# Tuning a nanobody against a SmpA/OmlA domain protein

The target is a lipoprotein SmpA/OmlA domain-containing protein from an Omnitrophica bacterium. Its binding site combines a short helix, neighboring loops and a strand, offering both nonpolar patches and positively charged arginines.

Target sequence: MRRTLLIGLAVMCVAGCQTSKPLHVAAKDVRTAYVRQNPQLESPVKRAIRGGRVIPGMSKDDVEASWGEPYLRGGSRWEYRGWRNIYILFSGDRVTSVNFYSNL

Starting nanobody: QVQLQESGGGLVQPGGSLRLSCAASGDLSGINIFGWYRQAPGHQRELVAVKVDDDSPLYTESVKGRFTISRDNARKMVYLQMNSLKPEDTAVYYCNAQRYYDDGGIIGGDAYWGQGTQVTVSS

Modelled complex:
């Protein structure tokens, strides 16, 4: 019973085991405060940060507000750890793409 | 599984206008991000305009007020209206389509690009 429960509980990480989000998405109150303190942000960016997401067009500050500090910080590429590796590519200060399947 | 075909590029004088078109075909289910990017020689490809879901579009600062992204879902077309063109707008313009899943925040797993269309703004 306990081994089955322990295996069941550990293996029953059902909804979270295949998430593409980083393990340490910034806390909701931190994201909400950032959006409130930055009213000049475009609506799609505000919505993305509130939801803990990264979309094209976000600045590096916006990305950190949404996902927190990256695992690896390069000049034009940031890496986040999650269930799979996630790479954010930048042109200058702006997100160009978020790549999930780069683990292949 | 998604094909994108750009058209409408060409040579135009400063102050002129062009309308770029992007025809999308194939399996468009789940595609909810459409964008235009550009790359000038010696530069990284940069975002010009993107539309995510039904939200208002995002534009790079240098094109705000001059460029307009729009979409015709019935015709499976994405457009970029470019007005008041400047020499610094000279680049190859690429259409882009992506799936964005709300669950887990997956972006870029299914990103598709067109072949590009040249825009040259020269006096």
């Amino acid at each position: 019973m306990r081994r089955t429960l322990l295996i069941g509980l550990a293996v029953m990480c059902v909804a979270g085991c295949q998430t593409s989000k980083p393990l340490h998405v910034a806390a909701k109150d931190v994201r909400t405060a950032y959006v409130r303190q930055n009213p000049q942000l475009e609506s799609p960016v505000k919505r993305a940060i509130r939801g803990g997401r990264v979309i094209p067009g976000m600045s590096k500050d916006d990305v950190e507000a949404s996902w927190g500090e990256p695992y690896l910080r390069g000049g034009s590429r940031w890496e986040y750890r999650g269930w799979r590796n996630i790479y954010i590519l930048f042109s200058g200060d702006r997100v160009t793409s978020v790549n999930f399947y780069s683990n292949l | 599984q998604v094909q994108l075909q750009e058209s409408g590029g060409g040579l135009v004088q400063p102050g002129g206008s062009l309308r770029l078109s992007c025809a999308a075909s194939g399996d468009l289910s789940g595609i909810n991000i459409f964008g235009w990017y550009r790359q000038a020689p010696g530069h990284q490809r940069e975002l010009v305009a993107v539309k995510v879901d039904d939200d208002s579009p995002l534009y790079t600062e240098s094109v705000k007020g001059r460029f307009t992204i729009s979409r015709d879902n019935a015709r499976k077309m994405v457009y970029l209206q470019m007005n008041s063109l400047k020499p610094e707008d000279t680049a190859v313009y690429y259409c882009n389509a992506q799936r964005y899943y709300d669950d887990g925040g997956i972006i870029g797993g299914d990103a598709y690009w067109g072949q590009g269309t040249q825009v040259t703004v020269s006096s």

Residues are numbered sequentially along each chain. At the start, the binder's CDR2 covers the helix, CDR3 reaches target R53, and framework Y37 hydrogen-bonds to the backbone of target T96. All structures and binding effects here come from computation, not from laboratory measurement. Each mutant is built on and compared with the parent, the best design so far.

1. L58F+G104R is predicted to destabilize the complex severely. In the parent, L58 in CDR2 rests against target E42, P44 and V45, while G104 in CDR3 only grazes target T19. The mutant has no reliable pose, so neither mutation can be singled out.

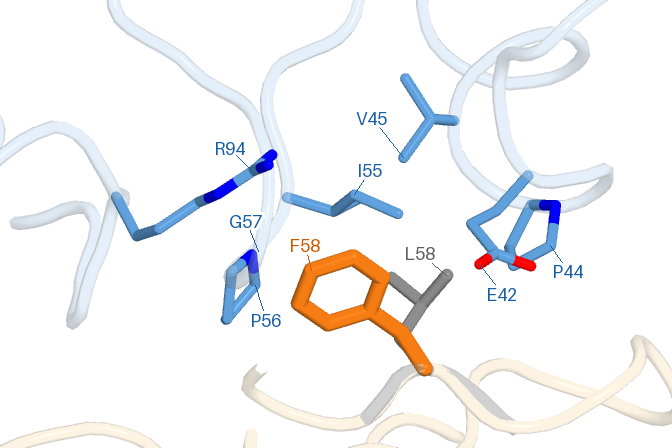
L58F near target E42, P44 and V45, with the old side chain in gray, the new one in orange and target residues in blue. Each close-up shows one of several predicted models, with close polar atoms joined by dashes; only those that persist from model to model count as bonds in the text.

2. D55Y+G109W scores level with the parent. Binder position 55 trades its salt bridge with target R47 for packing along the helix and a hydrogen bond to target R53, while the tryptophan in CDR3 makes little contact. In the shifted pose, binder D54 takes over the R47 bridge, which may compensate.

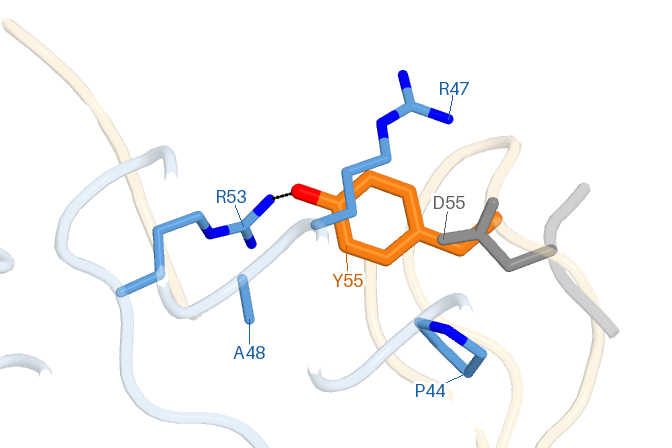
D55Y with target P44, R47, A48 and R53.

3. L58I+D102L performs much like the parent in silico. The isoleucine keeps only target P44 of leucine's three partners, and binder position 102 gives up its salt bridge with target R53. The pose moves and binder I107 meets target W67, perhaps offsetting those losses.

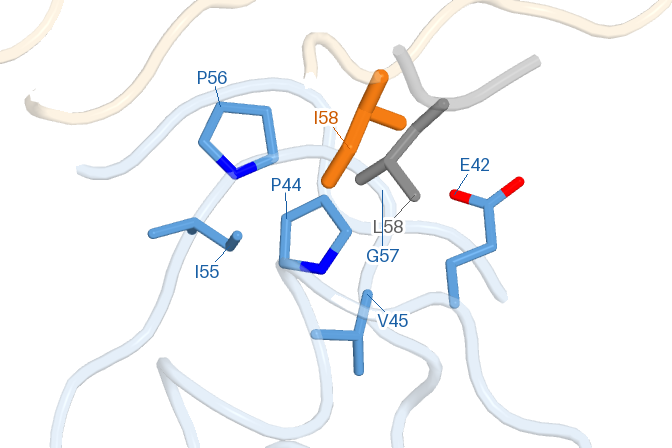
L58I with target E42, P44 and V45.

4. L58M+Y100P is expected to be a much weaker binder, and its placement is uncertain. Methionine is more flexible than the leucine it replaces. Proline removes the CDR3 ring that lay against target R53 and also constrains the backbone, so either mutation could be responsible.

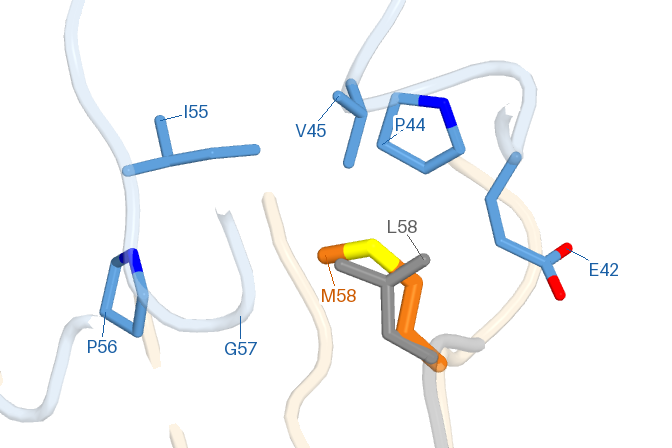
L58M with target E42, P44 and V45.

5. L58F+G105V scores far below the parent, again without a dependable pose. Binder G105 had no stable contact to lose. Two poor results now share L58F, suggesting that a ring fits badly against target E42, P44 and V45, although it is never tested alone.

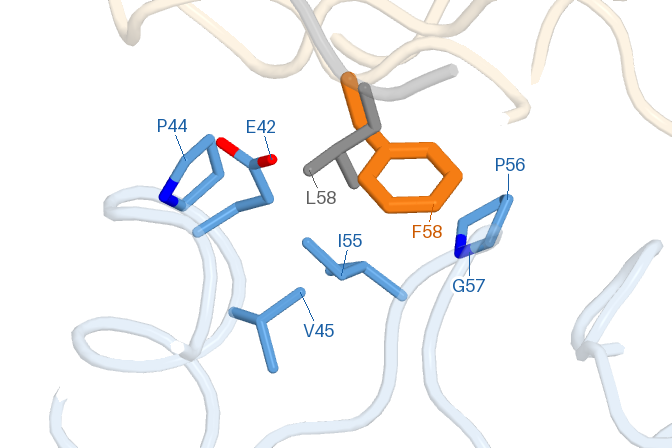
L58F beside target E42, P44 and V45.

6. S56M+G105N leaves predicted stability about unchanged. Methionine in CDR2 skims target P44 just as serine did, and binder position 105 stays clear of the target. The pose shifts and binder D102 loses its bridge to target R53, at no evident cost.

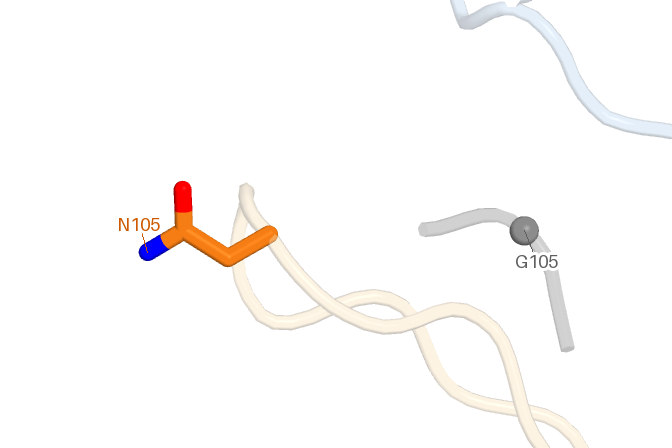
G105N, with the old binder laid onto the new pose and no target residue close enough to draw.

7. G104T+G105Q also ties with the parent in silico. The threonine loses glycine's faint contact with target T19, and the glutamine only brushes target Q18. Binder D102 again lets go of target R53, suggesting that this bridge contributes little.

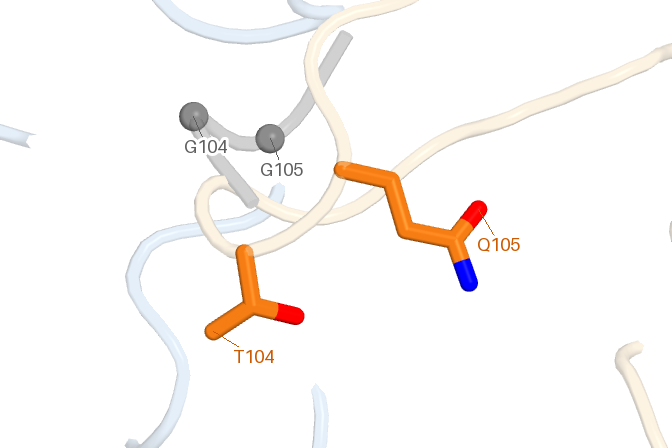
G104T+G105Q, with the old binder laid onto the new pose and no target residue within drawing range.

8. N32D+I107V is predicted to stabilize the complex and becomes the parent. In CDR1, a previously idle position now forms a salt bridge with target R53, replacing the one from binder D102. The valine has no steady contact. Binder D53 also pairs with target R47, and binder D55 adds a hydrogen bond to target S43. Better charge matching is a plausible explanation, though the two mutations are not separated.

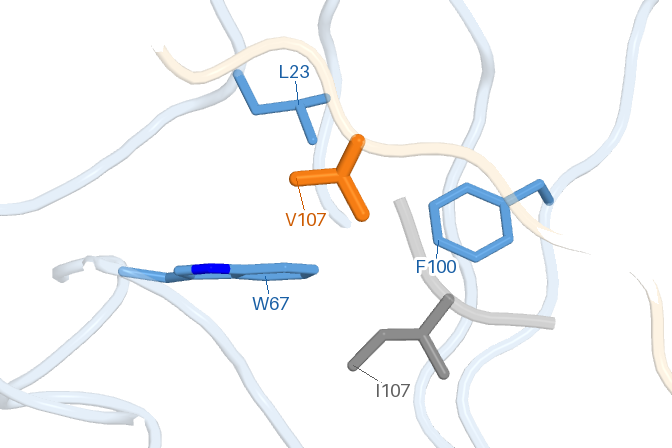
I107V near target L23, W67 and F100, with the old binder laid onto the new pose.

9. Y100R+G104L underperforms the parent in silico. Where tyrosine packed on target R53, arginine now brings a like charge close, and the leucine finds no partner. The pose shifts, and the bridges from binder D32 and D53 to the target's arginines disappear. Repulsion is a likely contributor.

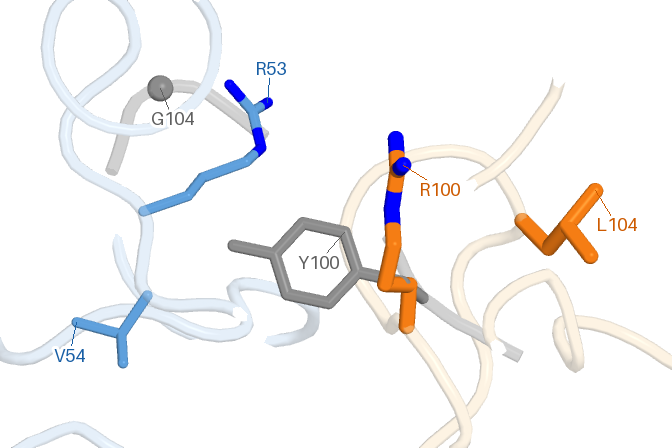
Y100R+G104L with target R53 and V54.

10. With D32G+D55E, the design is expected to be a weaker binder. Glycine removes the salt bridge to target R53. The longer glutamate still pairs with target R47 but loses aspartate's contacts with target S43 and P44. New framework hydrogen bonds in the shifted pose apparently fail to make up the difference.

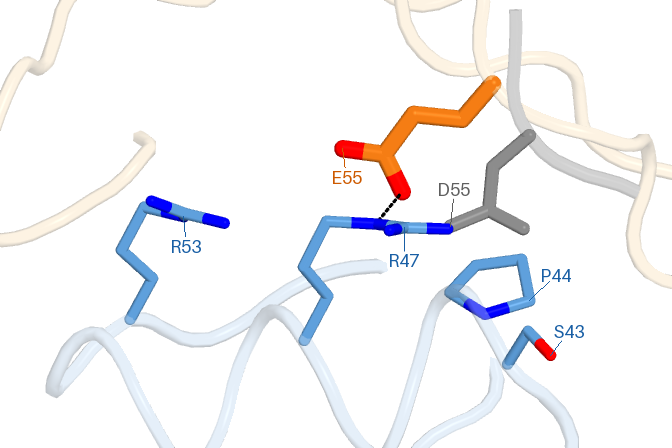
D55E with target S43, P44, R47 and R53.

11. I106T+A111N scores above the parent and is carried forward. Neither CDR3 position had a steady contact, and the threonine still has none, but the asparagine hydrogen-bonds to the backbone of target V98. That bond, which alanine's side chain cannot make, may explain the gain. Binder V52 also settles against target P44, while binder D53 releases target R47.

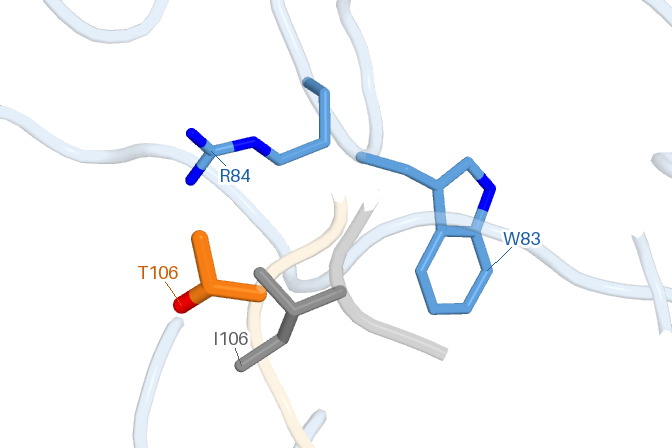
I106T near target W83 and R84.

12. L58S+V107W falls far below the parent in silico. Serine hydrogen-bonds to target E42 but gives up leucine's packing on the helix. Binder V107, by now resting on target L23 and F100, becomes a tryptophan that contacts target V98 instead, and the pose moves. Disturbing two nonpolar patches together probably outweighs one new polar bond.

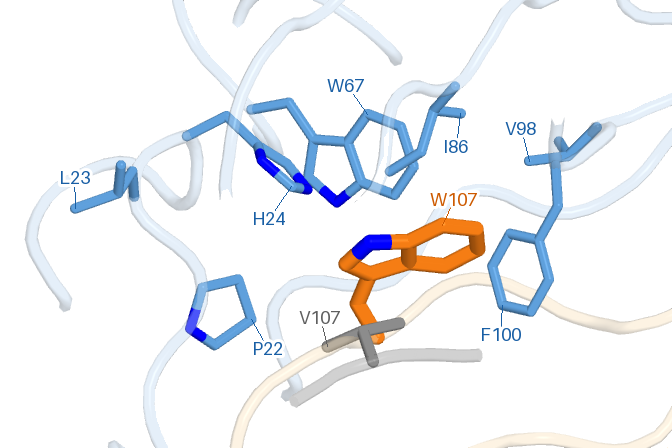
V107W with target L23, W67, V98 and F100.

13. D55I+L58H is predicted to be strongly destabilizing, and no credible pose emerges. Isoleucine cannot reproduce aspartate's hydrogen bond to target S43 or its salt bridge with target R47. Histidine puts a polar ring where leucine covered target P44 and V45, so both main grips on the helix change at once.

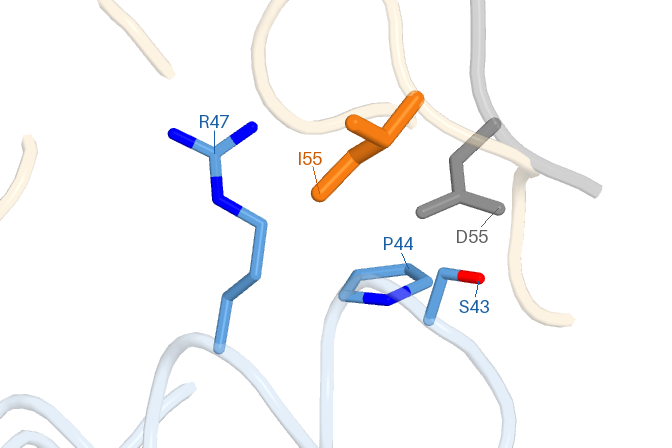
D55I with target S43, P44 and R47.

14. S56M+G108Y scores below the parent. The methionine packs on target S43 and P44, which serine only grazed, and the tyrosine reaches target R84, whereas glycine lay lightly against target F100. These added contacts do not explain the decline. S56M appeared in a neutral mutant earlier, which casts some suspicion on G108Y.

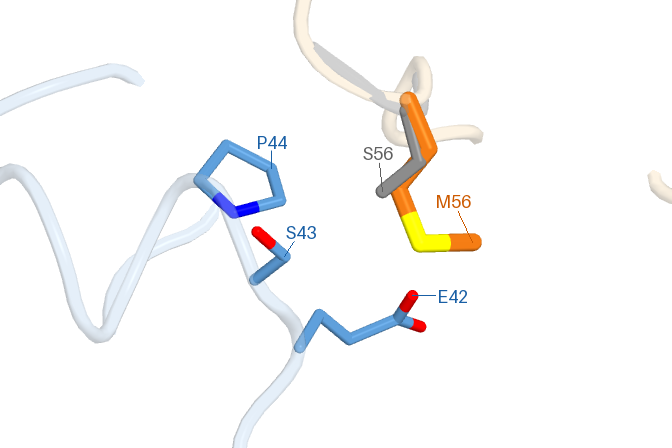
S56M with target E42, S43 and P44.

15. Y101F+G109A is expected to be a stronger binder and takes over as parent. The tyrosine had no steady contact, but phenylalanine packs on target R84 and F100. The alanine only skims target V98 and F100. As the pose shifts, binder G105 and T106 hydrogen-bond to the backbone of target W83, and T106 also to that of target R84. The pair seems to seat CDR3 more snugly.

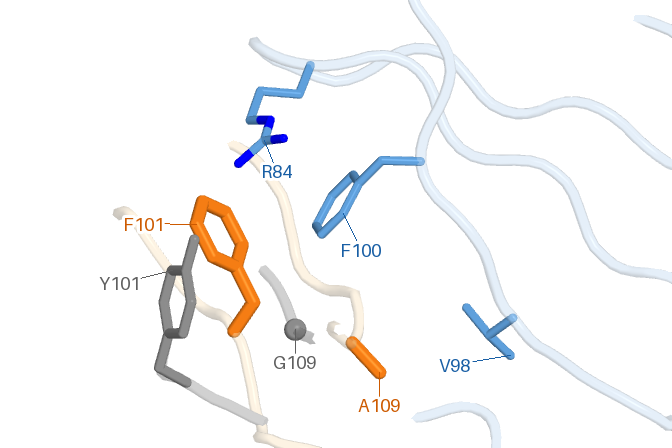
Y101F+G109A with target R84, V98 and F100.

16. D55E+D103A underperforms by a wide margin in silico. This time glutamate keeps both the hydrogen bond to target S43 and the bridge to target R47, while alanine loses aspartate's packing on target W83. Hydrogen bonds from binder G105 to target W83 and from binder T106 to target R84 also vanish. A loosened CDR3 may be the cause, though both glutamate mutants score below their parents.

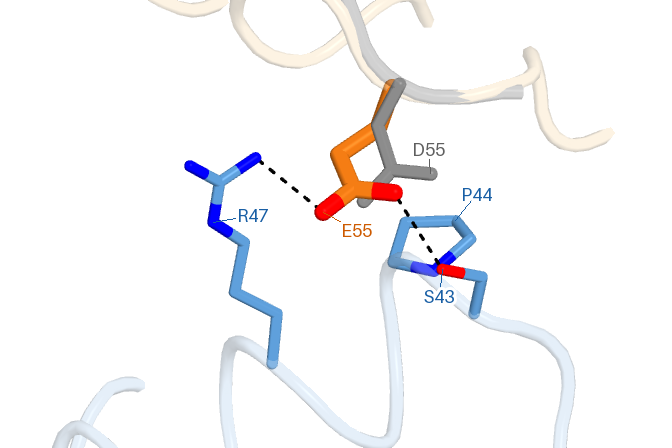
D55E beside target S43, P44 and R47.

17. G105R+D110P is predicted to destabilize the complex sharply. Proline packs on target F100, which aspartate hardly touched, but the pose shifts and arginine loses glycine's backbone bond to target W83. Binder T106 loses its hydrogen bonds too, and binder F101 leaves target R84. Position 105 tolerated substitution before it made contact, so either mutation may be upsetting the loop's newer arrangement.

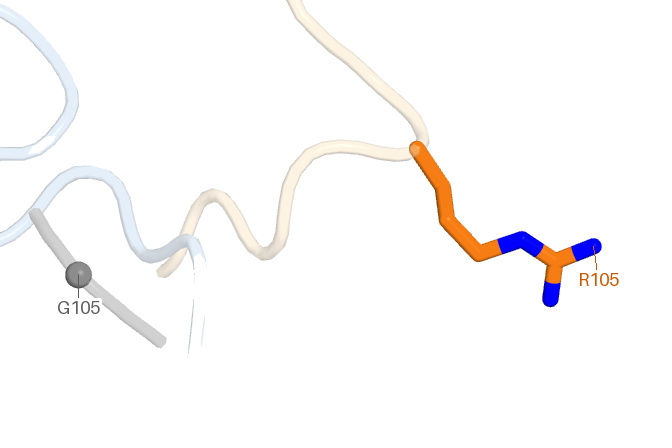
G105R, with the old binder laid onto the new pose and no target residue near enough to show.

18. V52K+D55A scores far below the parent and cannot be placed with confidence. Lysine replaces a valine that packed on target P44, while alanine removes the group that bonded to target S43 and R47. Together they make CDR2 more positive, which probably suits this arginine-bearing surface poorly.

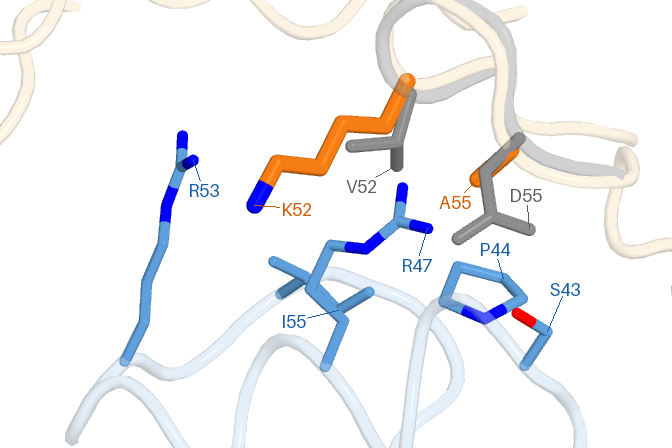
V52K+D55A near target S43, P44, R47 and R53, with the mutant laid onto the parent's pose.

The best design overall is mutant 15, which carries N32D+Y101F+I106T+I107V+G109A+A111N. It scores far above the starting nanobody, and its interface is predicted with confidence.

Final nanobody: QVQLQESGGGLVQPGGSLRLSCAASGDLSGIDIFGWYRQAPGHQRELVAVKVDDDSPLYTESVKGRFTISRDNARKMVYLQMNSLKPEDTAVYYCNAQRYFDDGGTVGADNYWGQGTQVTVSS

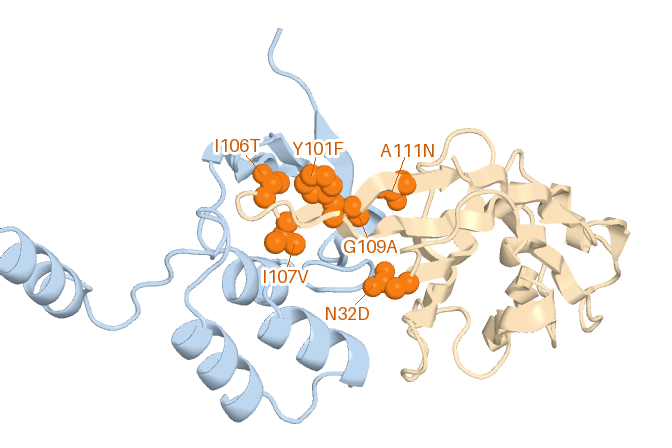
The final complex, with the target in pale blue, the binder in pale orange and the side chains that differ from the start as orange spheres.

So what does this target want? The predictions favor acidic side chains facing its arginines: binder D32 against target R53, and binder D55 against target R47 and S43. They also favor compact nonpolar residues on the helix, with binder V52 on target P44 and binder L58 across target E42, P44 and V45. Isoleucine is the only replacement for L58 seen in a mutant that holds level. Beside these, binder Y100 packs on target R53, and binder Y37 bonds to the backbone of target T96.

In CDR3, the favored pattern is close packing plus hydrogen bonds to the target's backbone. Binder F101 lays a ring on target R84 and F100, binder D103 rests on target W83, and the small V107 fits against target P22, V25 and W67. Binder G105 and the polar T106 hold the target's W83–R84 loop, while binder N111 bonds to target V98.

The predictions argue against positive charge near the target's arginines, rings or polar groups at binder position 58, prolines at binder positions 100 and 110, and bulky aromatics at binder positions 107 and 108. Because every mutant pairs two mutations, these preferences are inferences rather than isolated effects.